# Designing a minibinder against a carboxypeptidase regulatory-like domain

The target is a carboxypeptidase regulatory-like domain-containing protein from Planctomycetota, and the sequence used here may represent just one of its domains.

Target sequence: MASLGLFLASGCSEGPELGIVSGTVKLQGQAVPFAYVMFQPVDPPGTYGAAYTKADGTYELRFSESRNGATLGKHQVKIRTASTDEIQVEDKNTGLMVTPELPKGYQGRLEFEFDRTVASGSNAHDFDLDPTKVPKPAKTSGTRRVRRAAFLP

The starting binder is a helical protein of 68 residues: SLRERIDAIFAKYEDPEKARQALAKVPPEEVEALLEGAELTDFQQDIIEHAAVLQANREVEEAERAAQ

Structure prediction before any mutation:
Amino acid sequence: MASLGLFLASGCSEGPELGIVSGTVKLQGQAVPFAYVMFQPVDPPGTYGAAYTKADGTYELRFSESRNGATLGKHQVKIRTASTDEIQVEDKNTGLMVTPELPKGYQGRLEFEFDRTVASGSNAHDFDLDPTKVPKPAKTSGTRRVRRAAFLP
Amino acid sequence: SLRERIDAIFAKYEDPEKARQALAKVPPEEVEALLEGAELTDFQQDIIEHAAVLQANREVEEAERAAQ
Repeated sequence: MASLGLFLASGCSEGPELGIVSGTVKLQGQAVPFAYVMFQPVDPPGTYGAAYTKADGTYELRFSESRNGATLGKHQVKIRTASTDEIQVEDKNTGLMVTPELPKGYQGRLEFEFDRTVASGSNAHDFDLDPTKVPKPAKTSGTRRVRRAAFLP
Repeated sequence: SLRERIDAIFAKYEDPEKARQALAKVPPEEVEALLEGAELTDFQQDIIEHAAVLQANREVEEAERAAQ
């Protein structure tokens, strides 16, 4: 229910305070393109900052269309790699869509978890993916959508 | 149709941020209806989820701004 008026909002004039978060995602020193990076706050839980890595493996979290970053505090970071057949770029010499060179050991779609803290100001968080350290697959997180935001009156 | 529109958005698979930006222009109710009826790849589903997160965060920002 939209109890609406009541939200929590604790009085900062610009919305929640955010830290700017950027960095790289690599696997064995090579850039991981198109990885989905999600910073999920954990105490207290709340909304996420998220981004996709670019072809060079860099990312900058986006909080909304107008603001970058994530809320301050501890986050559980989830990084999902894309299936190999879904990574396509245009070869500028031929115009054909090709799979770019992917890191050695790239194993398609996996989910990695990390813990990070976001402070005010700028935060650089780099991730080195290691497929041998992937947690046991917990298929439960795949059903969580941001449903609560979608149909507010 | 809405399905044709989603297919056109994802025809440019080389840049998920551009696909997300295109989805952000579709009313959320139309996106939700498509999600219930579509076979989406995991990649497409992640992009749609990301767009929904950004919309939710905008609503938080607007609520706090209105409460100034």

The site spans target strands bearing Phe34, Tyr36, Tyr52 and Arg80, together with loops that include Arg62 to Arg67, Glu86 and Arg109. The binder meets it mainly through helix 4. Every structure and every verdict on binding below comes from computation, not from experiment. Each design is made from, and compared with, the best so far, called the parent.

## 1. p.Leu35Arg/p.Phe43Arg

Binder Leu35, in helix 3, only grazes target Arg145, while Phe43, in helix 4, rests against target Ala82 and Glu86. With both replaced by arginine, predicted affinity is essentially unchanged, and the starting design remains the parent.

Arg35 lies against Arg145, and Arg43 keeps contact with Glu86, adding a backbone hydrogen bond. Binder Asp46 and His50 lose interactions with target Tyr52, so gains and losses may cancel.

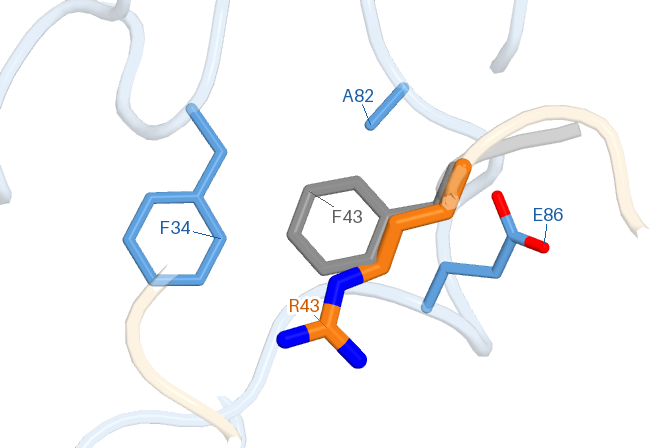
The p.Phe43Arg substitution near target Phe34, Ala82 and Glu86, with the old side chain gray, the new one orange and target residues blue. Dashes in these pictures mark polar contacts in a single prediction; some don't hold up in repeat predictions, and the text doesn't count them.

## 2. p.Leu35Gln/p.Thr41Tyr

Binder Leu35, at the fringe near target Arg145, becomes glutamine, and Thr41, a loop residue touching target Glu86, becomes tyrosine. The pair is predicted to impair binding and is discarded.

The variant cannot be placed reliably on the target, so its contacts are unknown. A bulky ring may fit poorly at position 41, but either substitution could be responsible.

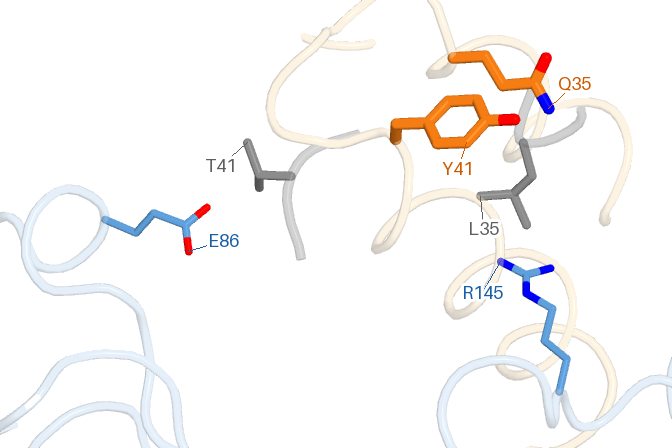
The p.Leu35Gln/p.Thr41Tyr variant laid onto the parent's pose, with target Glu86 and Arg145.

## 3. p.Thr41Asn/p.Leu54Lys

In the parent, binder Thr41 touches target Glu86, and Leu54 of helix 4 nestles against target Arg62, Phe63 and Ser64. This design is a poorer predicted binder, so the parent stays.

No dependable binding arrangement emerges. Lysine would bring a positive charge near Arg62 in place of a hydrophobic contact, a plausible cost that cannot be separated from the change at position 41.

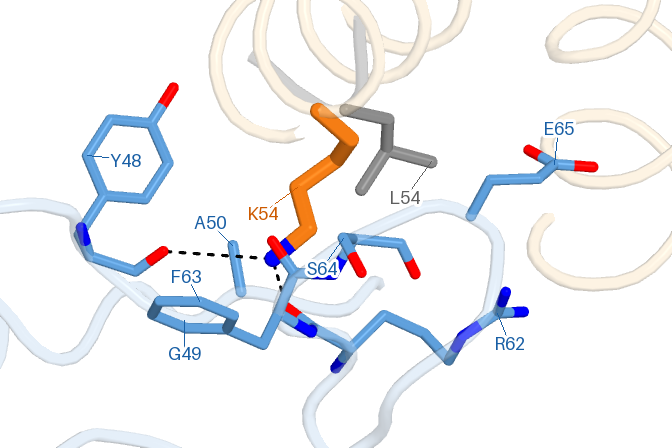
The p.Leu54Lys substitution, with target Tyr48 to Ala50 and Arg62 to Glu65.

## 4. p.Glu32Ala

Binder Glu32, in helix 3, forms a salt bridge with Arg147 and touches Phe151, both near the target's C terminus. Shortening it to alanine is predicted to improve binding, and this design becomes the parent.

Ala32 makes no persistent contact, and the binder repositions. Lost contacts do not by themselves explain a gain. Perhaps releasing the target's tail lets the main interface settle better, or alanine's high helix propensity helps.

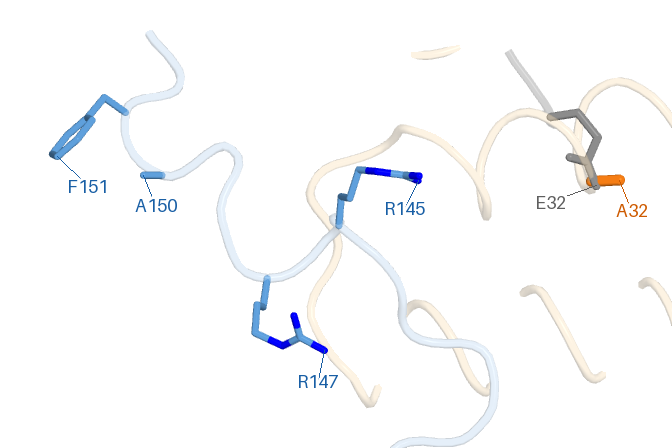
The p.Glu32Ala substitution, with target Arg145, Arg147, Ala150 and Phe151.

## 5. p.Glu64Asp

Binder Glu64, near the end of helix 4, lies against target Gly15. Aspartate leaves predicted affinity about where it was and is not retained.

Asp64 still touches Gly15, while a change in seating brings binder Glu14 against target Gln88. The exact length of an acidic side chain seems to matter little here.

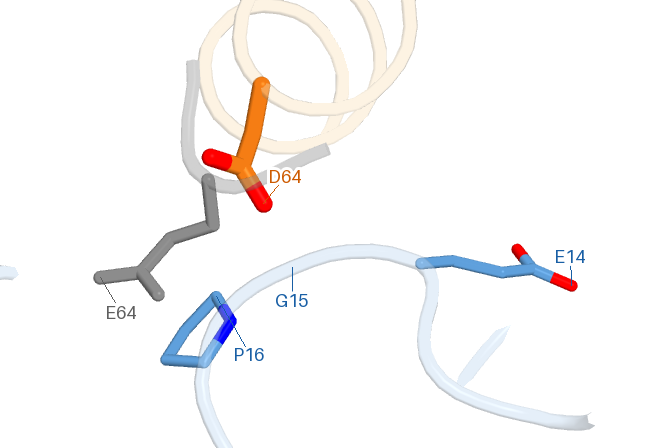
The p.Glu64Asp substitution beside target Glu14, Gly15 and Pro16.

## 6. p.Thr41Glu

In the current parent, binder Thr41 both touches target Glu86 and hydrogen-bonds to it. The glutamate variant is predicted to bind more weakly and is set aside.

Its position on the target is uncertain. Repulsion from Glu86 is possible, but designs with neutral tyrosine or asparagine here also fared worse, albeit with accompanying substitutions. Loss of threonine's compact shape and hydroxyl could account for all three.

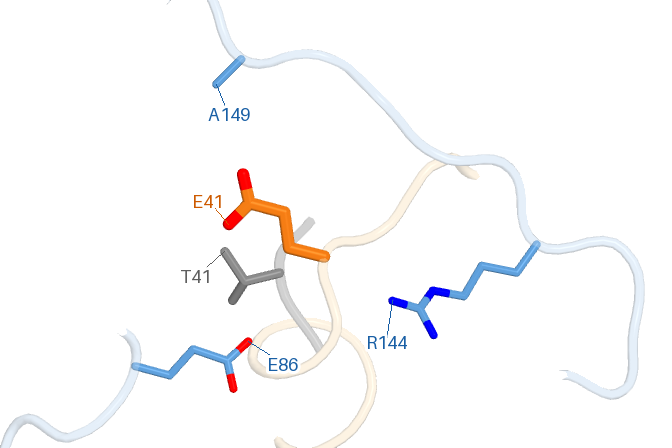
The p.Thr41Glu substitution, with target Glu86, Arg144 and Ala149.

## 7. p.Glu14Met/p.Asn57Ser

Binder Glu14, in a loop, contacts target Val89, Glu90 and Met97, hydrogen-bonding to the Glu90 backbone despite their matching charges. Binder Asn57, in helix 4, hydrogen-bonds to target Thr47 and the backbones of Tyr48 and Phe63. Predicted affinity decreases sharply, and neither substitution is kept.

No trustworthy complex is obtained. An asparagine amide can donate and accept hydrogen bonds across a gap that serine may be too short to span, although Met14 could equally contribute to the loss.

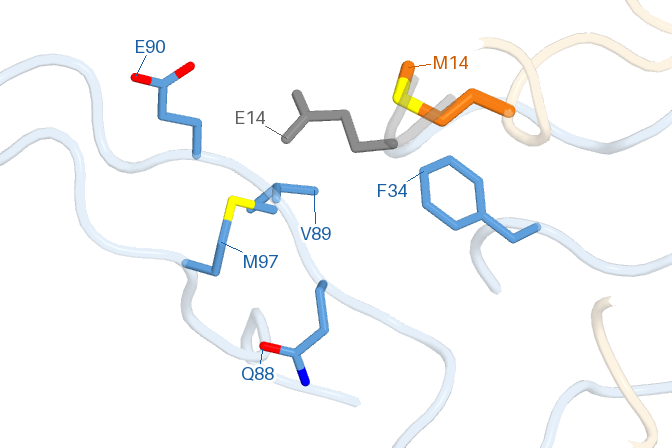
The p.Glu14Met substitution laid onto the parent's pose, near target Phe34, Gln88, Val89, Glu90 and Met97.

## 8. p.Glu49Gln

Binder Glu49, in helix 4, makes a salt bridge with target Arg80. Its neutral counterpart is predicted to bind about as well, and the parent is unchanged.

Gln49 has no lasting target contact, and binder His50 loses its hydrogen bond to the backbone of target Ala50. The salt bridge apparently contributes little net benefit, as is common when charged groups can interact with water instead.

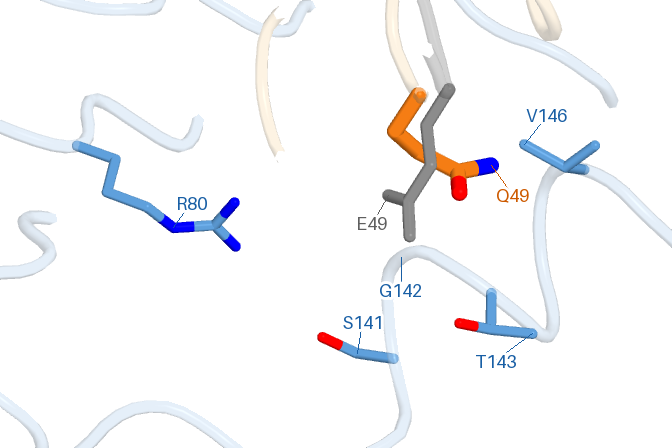
The p.Glu49Gln substitution, with target Arg80, Ser141 to Thr143 and Val146.

## 9. p.Asp46Val/p.Glu64Phe

Binder Asp46, in helix 4, touches target Tyr36, has a backbone hydrogen bond with Tyr52, and forms salt bridges with Arg80 and Arg109. Binder Glu64 meets target Gly15. Together, the substitutions are predicted to improve binding greatly, and they join Ala32 in the new parent.

Val46 sits against the target's Phe34, Tyr36 and Tyr52, while Phe64 covers target Ser13, Gly15 and Pro16. As the binder resettles, its Pro16 reaches target Met97, and its Asp42 gains contact with Ala82 and a hydrogen bond to the Ser83 backbone. Binder Glu14 gives up its interactions with target Val89 and the like-charged Glu90. Burying nonpolar surface probably outweighs the lost salt bridges, but this design alone cannot apportion the credit.

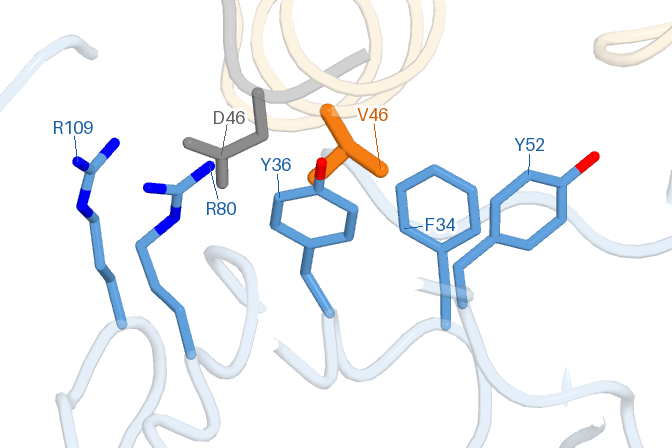
The p.Asp46Val substitution among target Phe34, Tyr36, Tyr52, Arg80 and Arg109.

## 10. p.Phe43Asp

Binder Phe43 now lies against target Phe34. Aspartate makes this design a much poorer predicted binder, and it is dropped.

Asp43 contacts target Ala82 and Glu86 instead, forming a backbone hydrogen bond but bringing negative charges together. The binder moves, losing the newly acquired contacts of its Pro16 and Asp42. Lost aromatic packing and repulsion are both likely costs. Arginine was tolerated in design 1, but Phe43 was not then engaged with Phe34.

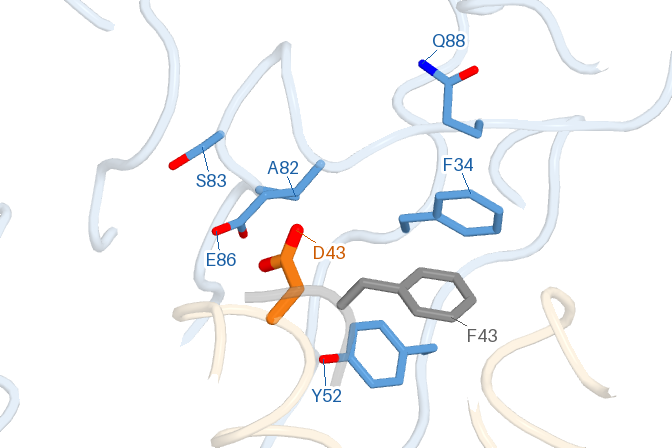
The p.Phe43Asp substitution, with target Phe34, Tyr52, Ala82, Ser83, Glu86 and Gln88.

## 11. p.Glu49Trp

Binder Glu49 touches target Tyr36 and pairs with Arg80. With tryptophan here, predicted affinity decreases steeply, so the parent stands.

Trp49 contacts target Tyr36, Met38 and Tyr48, as well as Phe151 to Pro153 in the tail. However, the binder is displaced, and its Pro16, Thr41 and Asp42 lose contact with target Met97, Glu86 and Ala82, respectively. Because glutamine was tolerated in an earlier parent, bulk is a likelier cause than the missing charge.

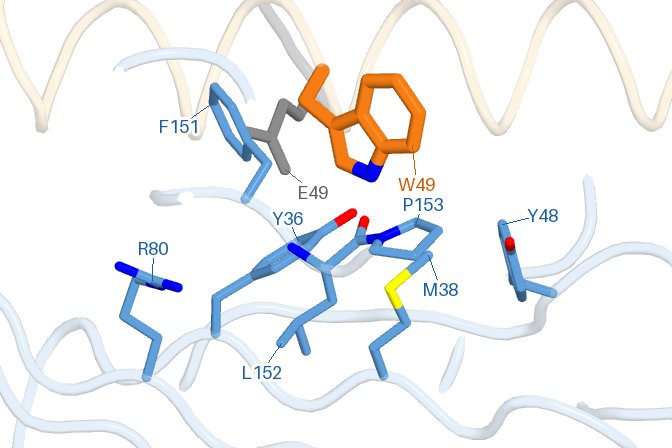
The p.Glu49Trp substitution, with target Tyr36, Met38, Tyr48, Arg80 and Phe151 to Pro153.

## 12. p.Val46Asp/p.Val53Ile

Binder Val46 occupies the aromatic patch of target Phe34, Tyr36 and Tyr52, and Val53, farther along helix 4, touches target Tyr48. This combination is predicted to bind far more weakly and is not adopted.

Ile53 keeps the Tyr48 contact. Asp46 recovers its salt bridges but leaves Phe34, and the binder's new position separates its Pro16 from target Met97 and its Asp42 from Ala82. These changes suggest position 46 as the cause, without clearing Ile53.

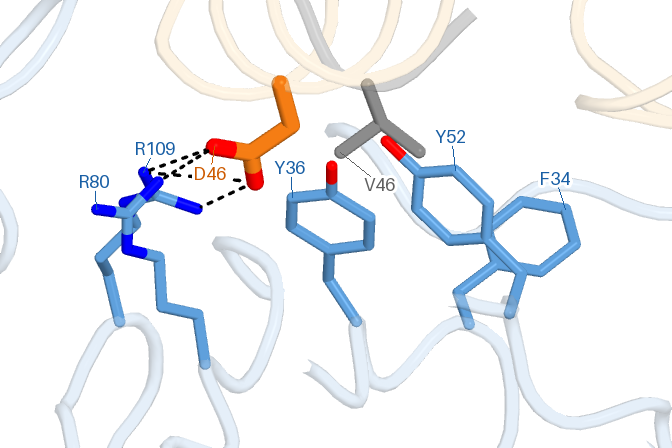
The p.Val46Asp substitution in design 12, with target Phe34, Tyr36, Tyr52, Arg80 and Arg109.

## 13. p.Val46Asp

Here the only substitution is at binder Val46, which contacts the same aromatic patch. It is predicted to impair binding severely, and valine stays.

Asp46 again pairs with target Arg80 and Arg109, while the contacts that binder Pro16 and Asp42 gained in design 9 disappear. This isolates a large predicted contribution from Val46, though it leaves that of Phe64 unresolved. A carboxylate probably pays a desolvation penalty among these rings that salt bridges cannot repay.

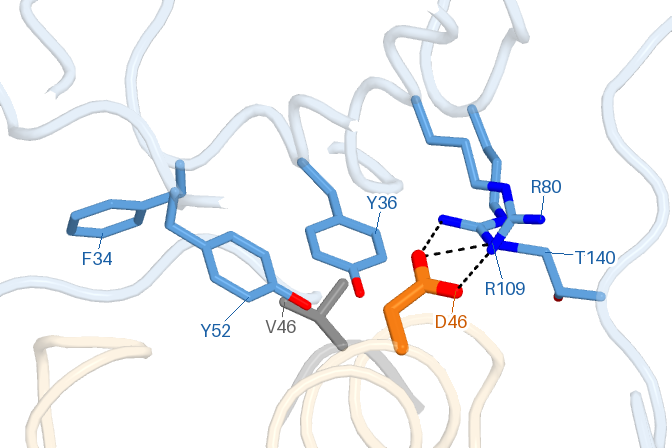
The p.Val46Asp substitution in design 13, with target Phe34, Tyr36, Tyr52, Arg80, Arg109 and Thr140.

## 14. p.Phe43Asp/p.His50Phe

Binder Phe43 touches target Phe34. Binder His50, in helix 4, contacts and hydrogen-bonds with target Tyr36 and Ala50. The result is a far poorer predicted binder, and the parent is retained.

Phe50 spreads across target Tyr36, Ala50 to Tyr52 and Arg62, but without the hydrogen bonds. Asp43 hydrogen-bonds to target Ser83 yet sits near acidic Glu86, and the binder moves. Asp43 alone caused a large predicted loss, so Phe50 fails to rescue it but cannot be judged independently.

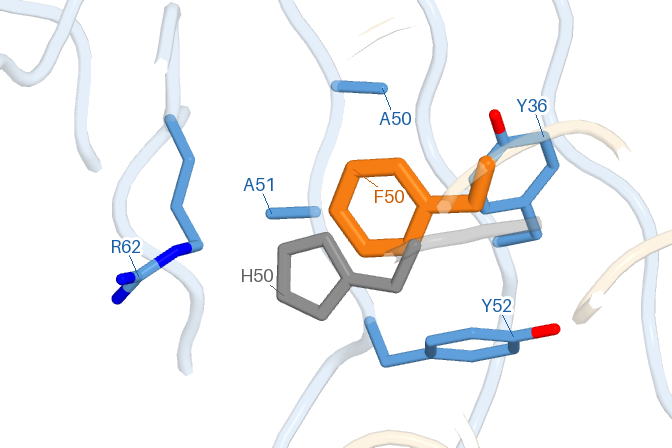
The p.His50Phe substitution, with target Tyr36, Ala50, Ala51, Tyr52 and Arg62.

## 15. p.Leu34Val/p.Val46Asp

Binder Leu34, in helix 3, makes no consistent target contact, whereas Val46 meets target Phe34, Tyr36 and Tyr52. Predicted affinity decreases greatly, and neither substitution is carried forward.

Val34 likewise stays off the interface. Asp46 re-forms its salt bridges, and the repositioned binder brings its Val31 and Ala32 against target Phe151. In light of design 13, Asp46 probably suffices to explain the result.

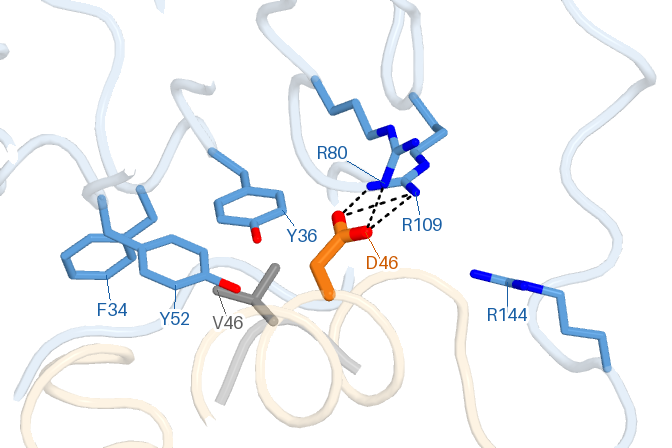
The p.Val46Asp substitution in design 15, with target Phe34, Tyr36, Tyr52, Arg80, Arg109 and Arg144.

## 16. p.Phe43Trp

Binder Phe43, the partner of target Phe34, is enlarged to tryptophan. The design is predicted to bind much more weakly and does not replace the parent.

Trp43 retains the Phe34 contact and also reaches target Gln88, so the contacts do not explain the loss. The larger ring may simply fit less well.

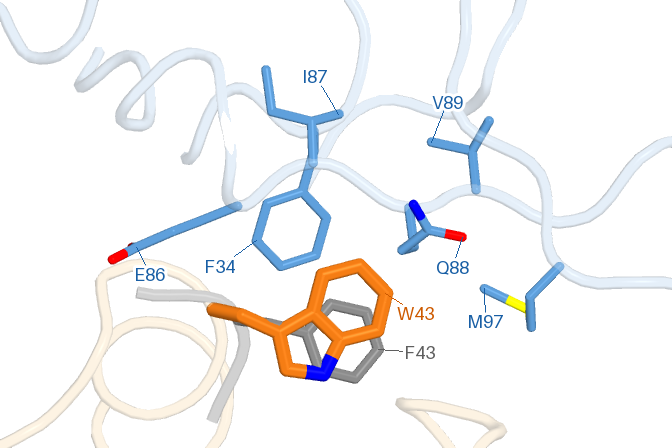
The p.Phe43Trp substitution, with target Phe34, Glu86 to Val89 and Met97.

## What the predictions favor

The best overall is design 9, which carries p.Glu32Ala/p.Asp46Val/p.Glu64Phe. It has a confidently modelled interface and is predicted to bind far more tightly than the starting design.

Final sequence: SLRERIDAIFAKYEDPEKARQALAKVPPEEVAALLEGAELTDFQQVIIEHAAVLQANREVEEAFRAAQ

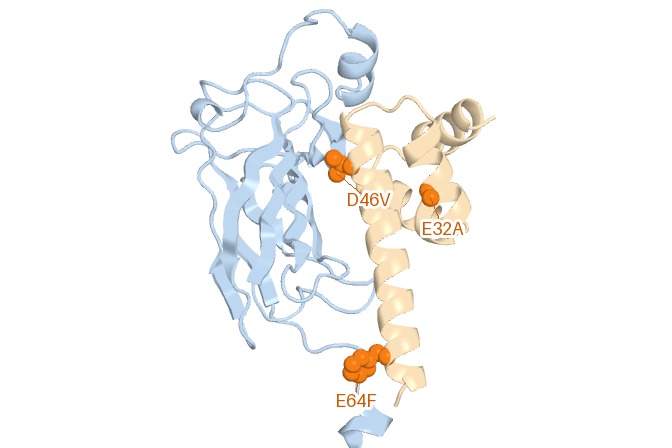
The whole final complex, with the target pale blue, the binder pale orange and side chains that differ from the start as orange spheres.

Above all, the predictions favor nonpolar packing of helix 4 against target Phe34, Tyr36 and Tyr52. Binder position 46 is best served by compact, hydrophobic valine rather than aspartate, despite the nearby arginines. Position 43 favors phenylalanine over aspartate or tryptophan, and binder Ile47 completes the patch. Binder Phe64 covers the target's Ser13 to Pro16 loop, although its separate benefit is untested.

Around this core, the predictions favor threonine at binder position 41, beside target Glu86, and alanine over glutamate at position 32. Position 49 tolerates glutamine, but not bulky tryptophan. Hydrogen-bonding His50 and Asn57 and hydrophobic Leu54 of the binder are sensible to keep, though each was changed only alongside another residue. The main things to avoid are acidic side chains at binder positions 41, 43 and 46, and added bulk that gains contacts while unseating the rest of the interface.